# Designing a helical minibinder against PqqC

Target, pyrroloquinoline quinone biosynthesis protein PqqC: MLTQDLLALIDEKHLLKHPFYQAWSMGTLPIEVMKKYAEQYYHLERNFPNFLSAMLMSCDDESVRAHILDNFNDETGGSMNHRELWLQFGEAIGATREDMKNSEMLPETAAAIESFKELCSKSYLVGAAALAAYESQIPAIAAKKIEGLEKNYGVTEGIEFFRVHGIMDVKHANVWWDMIEAADLSDAQKEELRMASQKGAQVLWNFLDGILKAYMPEAVGMAC

Starting binder, 64 residues: MDDDDVEDERRDILALFPIFLNSFRRLVRNFGSGSPESLEKILRVLEEVYEILIERIERFIERN

In silico complex, binder last:
């Protein structure tokens, strides 16, 4: 029941409804704008482990702590961590590692990072609701990105980031849903989680708005 | 690995230290009165974070 409410709130601002991804799917997103997106998104990718560590520090449940730690390790560990996979994607579309690592954050990018840090620091359940808004959408978005890259941009290599996240974020989102479903929550706590999921979806929407405003201003007048 | 990659890896490792200390402190607090089941759960998380932390530190030293 609560998970269905959170999913409905996330769906109101589902990123596939955003003009950015509509343009990606239609092949009308200029490659130069896609490069700028890669630069801005690297800031989110680079900060994602910090969201998880904030949740870990506030969590008293050992089984939950183990799951958050697994997610942290998935994002940062191994020979090909997720930051590296993103850099490989950026290179595949003509961006440079230097630009992705050193670009200035747009105000909307900085606001998204600040919002996730704040929500993940409040409690592990508030953090789970916020990160579920992020990770629950990623499998569908990753599939559309791969399809659009192949069909419209001729990019078929360097896209391992999307394949990994298409599978792994199903697992991660299910862990967040399971935590929320198992929790014994007051009505006030349930409302706090609704607000967290709604805020998570909204700041990701605003992140894409920021990219269009800065780099594709003719698109700003389009209704979503 | 460039300077920004080194700093990201260092930051990840630094984030693990407080998590390790917190897990160790939880074991200490619960050892005298905790059930075997609860102690085993605490110990499992402590061992996991320790293994990750050591592996990452060793890899960081070897690469840098």
């Amino acid at each position: 029941m609560l998970t269905q409410d959170l999913l409905a709130l996330i769906d109101e601002k589902h990123l596939l409804k955003h003009p950015f991804y509509q343009a990606w799917s239609m092949g009308t997103l200029p490659i130069e704008v896609m490069k700028k997106y890669a630069e801005q998104y690297y800031h989110l990718e680079r900060n994602f482990p910090n969201f998880l560590s904030a949740m870990l520090m506030s969590c008293d449940d050992e089984s939950v702590r183990a799951h958050i730690l697994d997610n942290f390790n998935d994002e940062t560990g191994g020979s090909m961590n997720h930051r590296e996979l993103w850099l490989q994607f950026g290179e595949a579309i003509g961006a440079t590692r230097e630009d992705m690592k050193n670009s200035e954050m747009l105000p909307e990018t900085a606001a998204a990072i600040e919002s996730f840090k704040e929500l993940c620091s409040k409690s592990y359940l508030v953090g789970a609701a916020a990160l579920a808004a992020y990770e629950s959408q990623i499998p569908a978005i990753a599939a559309k990105k791969i399809e659009g890259l192949e069909k419209n941009y001729g990019v078929t290599e360097g896209i391992e980031f999307f394949r990994v996240h298409g599978i792994m974020d199903v697992k991660h989102a299910n862990v967040w849903w399971d935590m929320i479903e198992a929790a014994d929550l007051s009505d006030a706590q349930k409302e706090e989680l609704r607000m967290a999921s709604q805020k998570g979806a909204q700041v990701l929407w605003n992140f894409l708005d920021g990219i269009l405003k800065a780099y594709m201003p003719e698109a700003v007048g389009m209704a979503c | 690995m460039d300077d920004d990659d080194v700093e990201d890896e260092r930051r990840d490792i630094l984030a693990l230290f407080p998590i390790f200390l917190n897990s160790f402190r939880r074991l200490v607090r619960n050892f005298g009165s905790g059930s075997p089941e609860s102690l085993e759960k605490i110990l499992r998380v402590l061992e996991e974070v320790y293994e990750i932390l050591i592996e990452r530190i060793e890899r960081f030293i070897e690469r840098n």

The site on PqqC is mostly helical. Its middle offers the nonpolar side chains of Leu56, Met57, Leu69 and Phe72. Arg46, Arg83 and Lys101 form a basic patch at one end, while Asp60, Glu62 and Arg65 give the other end mixed charge. The binder lays two helices across this surface.

All structures and outcomes here come from computational prediction rather than measurement. Each trial modifies the reference, meaning the best design so far, and is compared with it.

## Polar contacts and the edges of the site

In simulations of the complex, the Ser23→His variant of trial 1 is predicted to bind far less favorably than the reference. In the first helix, Ser23 hydrogen-bonds to the target's Arg65. With histidine, no reliable binding arrangement emerges. A plausible inference is that the ring is too bulky for a spot that suits a small hydroxyl.

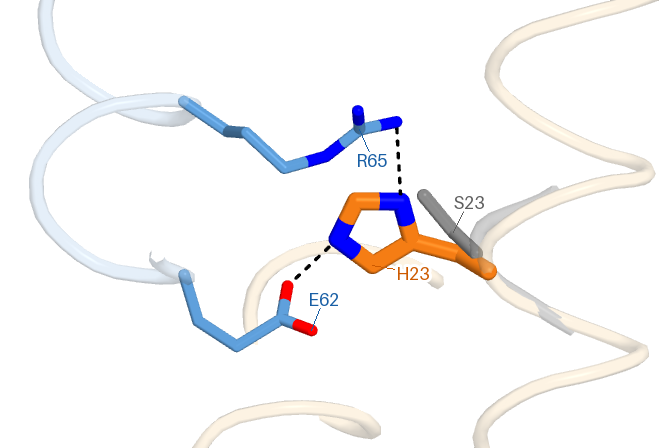
Ser23→His near the target's Glu62 and Arg65, with the old side chain gray, the new one orange and target residues blue. Dashes in these pictures mark polar contacts in a single prediction; only those that persist from model to model count as bonds in the text.

In trial 2, the binder bearing Arg59→Ala is predicted to perform like the reference. This second-helix arginine only grazes the target's Gly78, and alanine makes no lasting contact, so there appears to be little to lose. Arg59 stays.

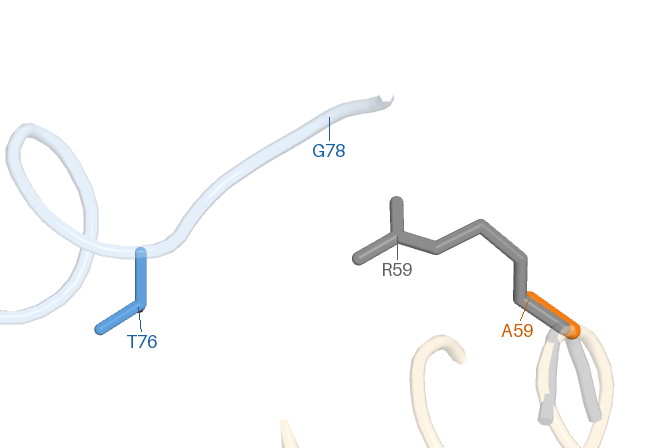
Arg59→Ala beside the target's Thr76 and Gly78.

Trial 3 modifies the binder through Asp2→Lys, and predicted affinity holds steady. Asp2, in the N-terminal loop, forms a salt bridge with the target's Lys101 that lysine cannot keep. The binder's Asp5 also pairs with Lys101, which may make this bridge dispensable. The substitution is not kept.

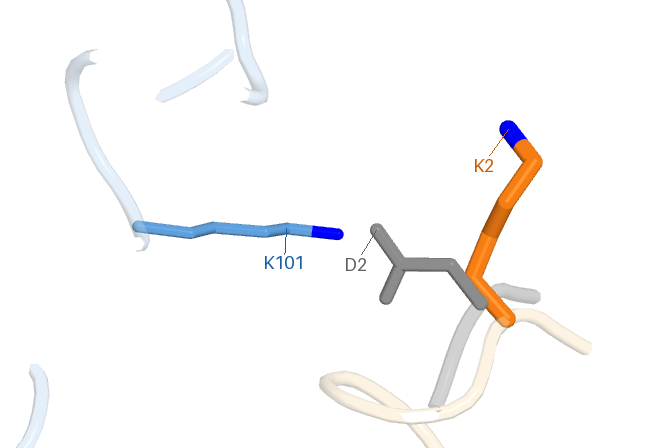
Asp2→Lys with the target's Lys101.

## The first helix and the periphery

Trial 4 examines Ala15→Leu, which enhances predicted binding. Alanine rests only against the target's Phe72, whereas leucine also reaches Pro49, Asn50 and Ser53. The larger nonpolar side chain probably fills space that a methyl group leaves empty. The binder's Asp5 also comes near the like-charged Glu84 of the target, but the net result is favorable, and this variant becomes the reference.

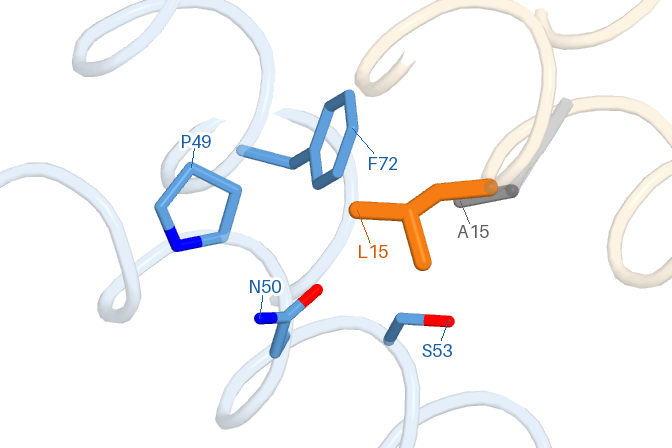
Ala15→Leu among the target's Pro49, Asn50, Ser53 and Phe72.

The Arg26→Gln variant of trial 5 is expected from simulations to bind much less favorably. Although close to the target's positive Arg65, Arg26 forms salt bridges with Asp60 and Glu62, hydrogen-bonds to the Asp60 backbone, and packs against Asp60 and Arg65. Glutamine merely brushes the two acids. Shorter and neutral, it seems unable to replace this network, and Arg26 is retained.

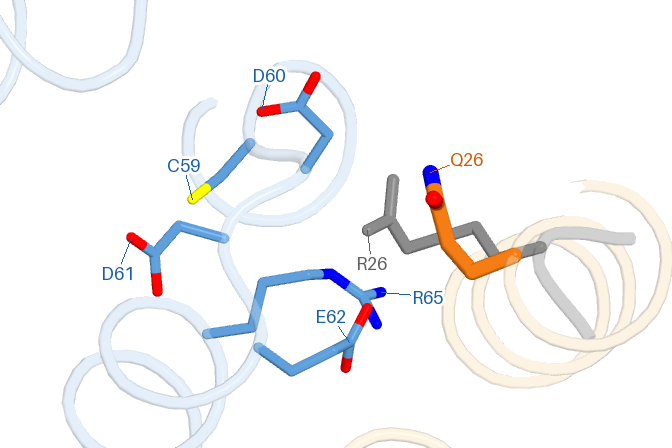
Arg26→Gln facing the target's Cys59, Asp60, Asp61, Glu62 and Arg65.

The binder bearing Asp12→Gly, in trial 6, is predicted to underperform the reference by a wide margin. Asp12 lies against the target's Thr76 and forms a salt bridge with Arg83. With glycine, the complex has no dependable modelled arrangement. Glycine removes the side chain and can also loosen a helix, and either effect could be responsible.

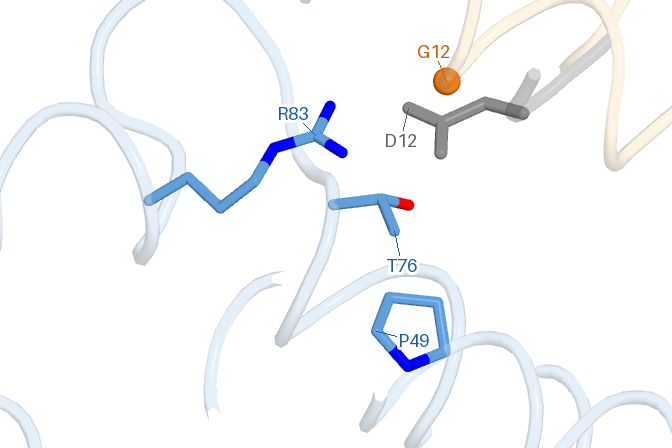
Asp12→Gly near the target's Pro49, Thr76 and Arg83.

With Arg59→Met in trial 7, computed affinity is essentially unchanged. Methionine gives up the faint contact with the target's Gly78, and the binder's Leu15 loses touch with the target's Ser53. As with alanine, the result suggests that position 59 contributes little. The reference stands.

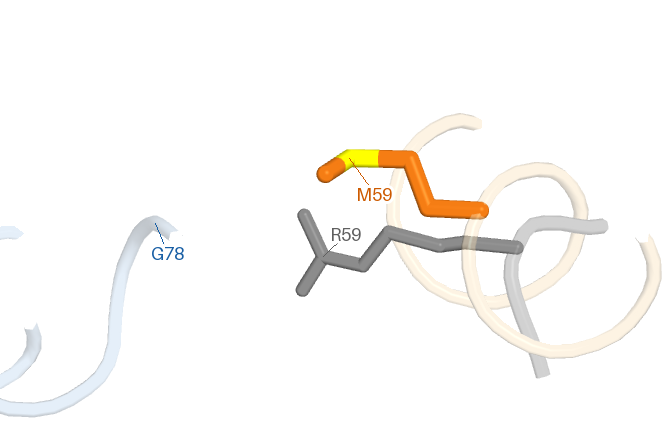
Arg59→Met beside the target's Gly78.

Trial 8 tests Asp3→Glu, and predicted binding is unaffected. At the start of the first helix, neither acid has a persistent contact with the target, and the charge is conserved. Asp3 remains.

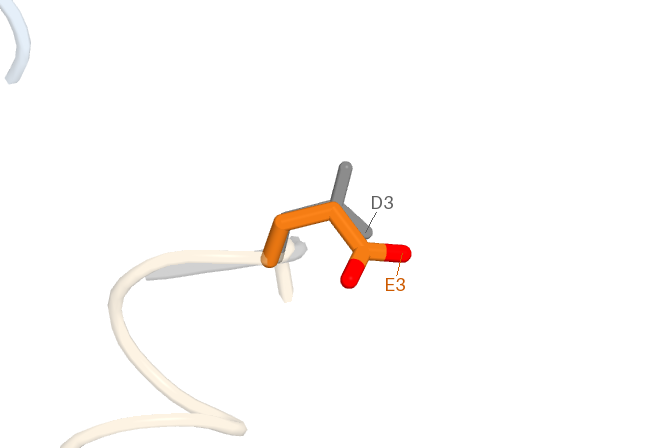
Asp3→Glu, with no target residue close enough to be drawn.

## The nonpolar middle and its charged flanks

In trial 9, the Ile19→Met variant is predicted to bind more favorably than the reference. In the reference, this first-helix isoleucine packs only against the target's Leu56. Methionine keeps that contact and extends to Ser53 and Phe72, probably because its long, flexible chain follows the surface better than a branched one. The binder's Asp5 also moves away from the target's Glu84. Met19 is carried forward.

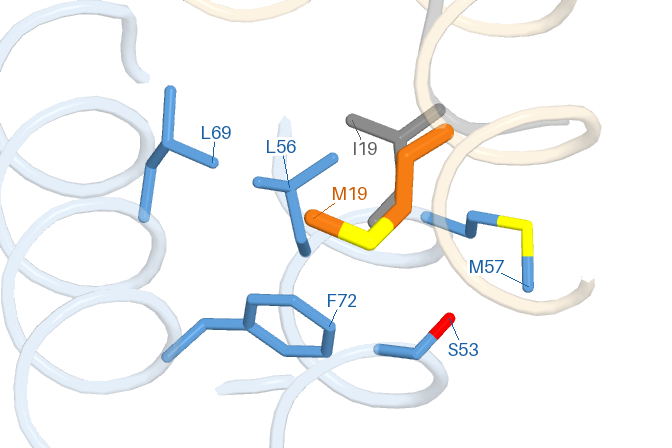
Ile19→Met among the target's Ser53, Leu56, Met57, Leu69 and Phe72.

The binder bearing Val49→Thr performs about like the reference in the predictions of trial 10. Valine packs from the second helix against the target's Leu69, while threonine, similar in shape but polar, hardly touches it. This contact can apparently weaken at little cost, but nothing is gained and Val49 stays.

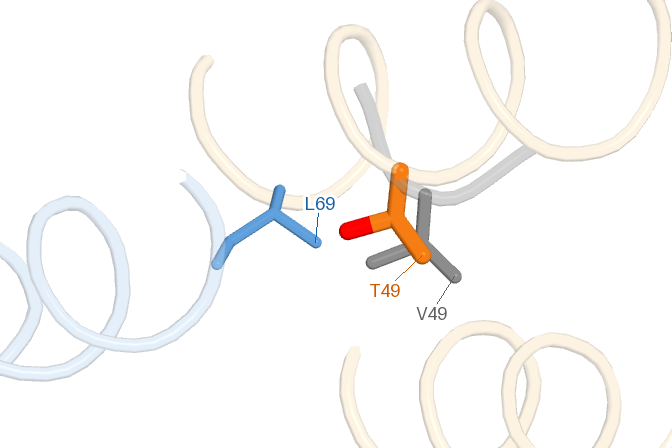
Val49→Thr against the target's Leu69.

Trial 11 introduces Arg26→Asn, and predicted affinity falls. Asparagine hydrogen-bonds to the target's Glu62, but the salt bridge and the contacts with Asp60 and Arg65 disappear. The binder's Lys41 also stops packing against Glu62. Both amides tried here fall short of arginine, suggesting that the position needs its reach, its positive charge, or both.

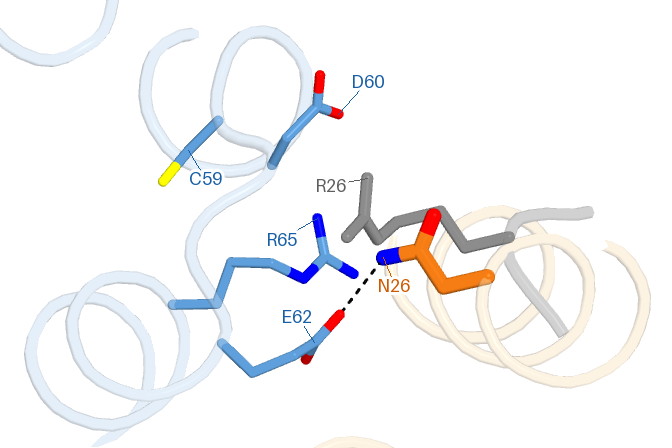
Arg26→Asn near the target's Cys59, Asp60, Glu62 and Arg65.

Trial 12 examines Asp8→Met, which leaves modelled binding about the same. In the first helix, Asp8 hydrogen-bonds to the target's Tyr42 and forms salt bridges with Arg46 and Arg83. Methionine instead packs along both arginines, while the binder's Asp4 gains a salt bridge to Arg46. These new contacts may offset the lost ones. The reference keeps Asp8.

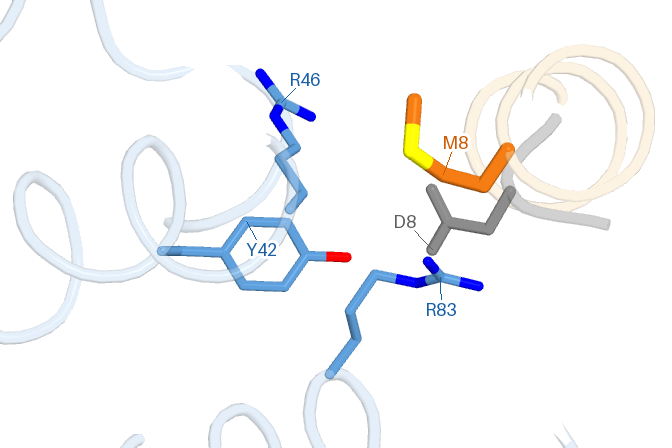
Asp8→Met with the target's Tyr42, Arg46 and Arg83.

The Pro18→Gly variant of trial 13 is predicted to bind more favorably than the reference. Proline packs against the target's Met57, which glycine scarcely reaches, so the contacts do not explain the gain. Proline distorts helices, and removing it may let the first helix settle better. Gly18 joins the reference.

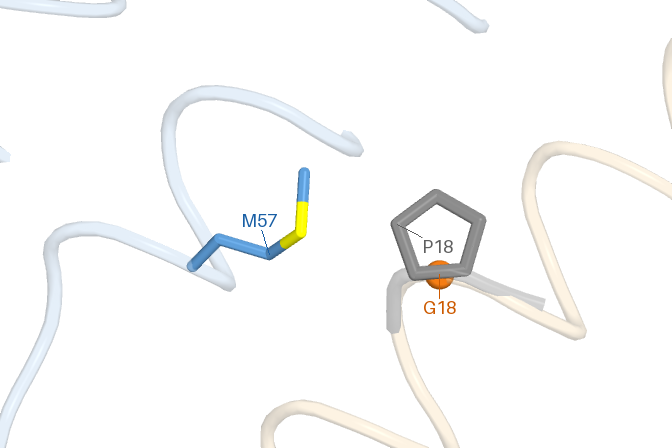
Pro18→Gly beside the target's Met57.

## The N-terminus and the second helix

In trial 14, the binder bearing Asp4→Ser, Glu48→Arg and Arg63→Glu is predicted to outperform the reference. Ser4 still packs against the target's Lys101 but exchanges the salt bridge there for a hydrogen bond to Arg46. Arg48 keeps the contact with the target's Leu69 and turns a like-charge encounter with Asp70 into a salt bridge. Neither residue at position 63 engages the target steadily.

Elsewhere, the binder's Asp8 loses its hydrogen bond to Tyr42, and its Arg11 is no longer close to the like-charged Arg46. The new pairing with Asp70 is an attractive explanation, but no substitution is tested alone, so none can take the credit. All three are kept.

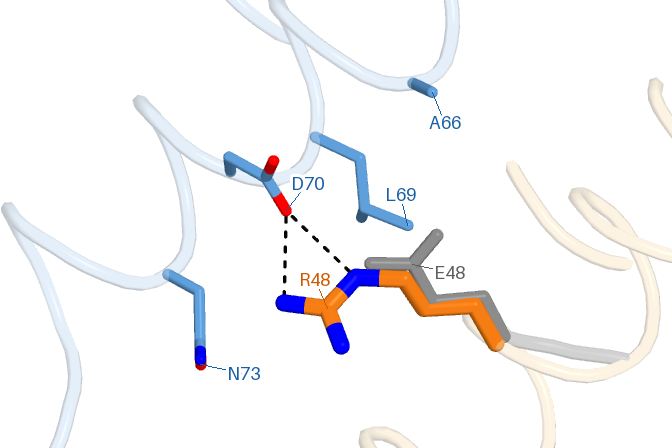
Glu48→Arg near the target's Ala66, Leu69, Asp70 and Asn73.

Trial 15 modifies the binder through Val45→Tyr, and predicted affinity drops sharply. Valine sits against the target's Glu62 and Ala66. Tyrosine keeps Ala66, loses Glu62 and reaches Leu56, Arg65 and Leu69. Meanwhile, the binder's Leu15 loses contact with Asn50, and its Ile52 with Asn73. The ring may wedge the surfaces apart, so that extra local contacts cost fit elsewhere. Val45 is retained.

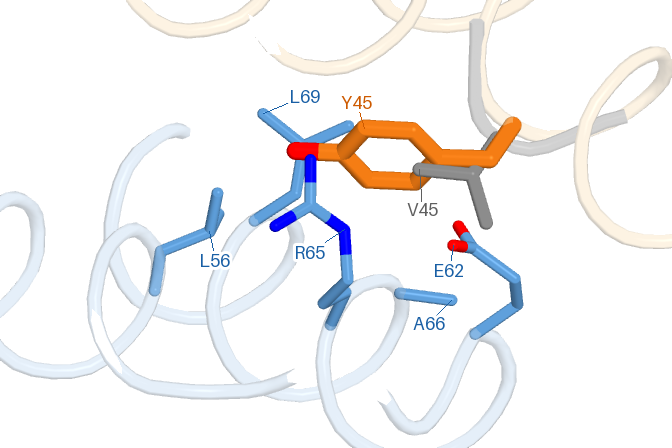
Val45→Tyr among the target's Leu56, Glu62, Arg65, Ala66 and Leu69.

## What PqqC wants from a binder

The best design overall comes from trial 14 and carries Asp4→Ser, Ala15→Leu, Pro18→Gly, Ile19→Met, Glu48→Arg and Arg63→Glu. It is predicted to bind far better than the starting binder, with a confidently modelled interface.

Final binder: MDDSDVEDERRDILLLFGMFLNSFRRLVRNFGSGSPESLEKILRVLERVYEILIERIERFIEEN

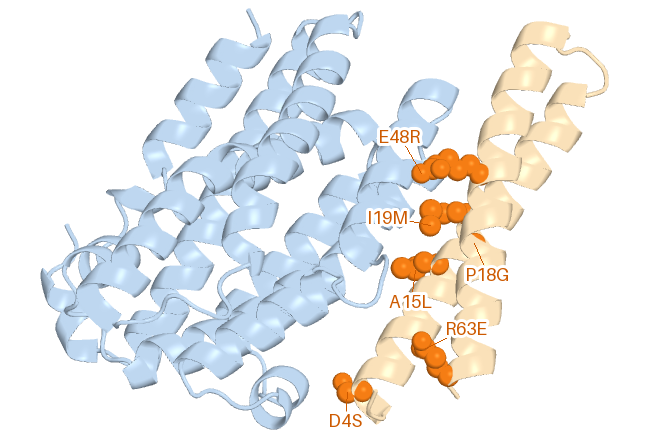
The whole final complex, with the target pale blue, the binder pale orange and side chains that differ from the start as orange spheres.

The predictions favor a first helix that covers the target's Ser53, Leu56 and Phe72 with sizeable nonpolar side chains, leucine at binder position 15 and methionine at 19, with glycine preferred to proline at 18. Around this center, they favor Asp12 opposite the target's Arg83, a small Ser23 bonded to Arg65, and a long, positive Arg26 reaching Asp60 and Glu62. On the second helix, they favor a compact Val45, while Arg48 opposite the target's Asp70 is supported only as part of a combined change.

Binder positions 2, 3, 8, 49 and 59 tolerate the substitutions tried. What the predictions advise against is a bulky ring at 23 or 45, glycine at 12, and a shorter, neutral side chain at 26.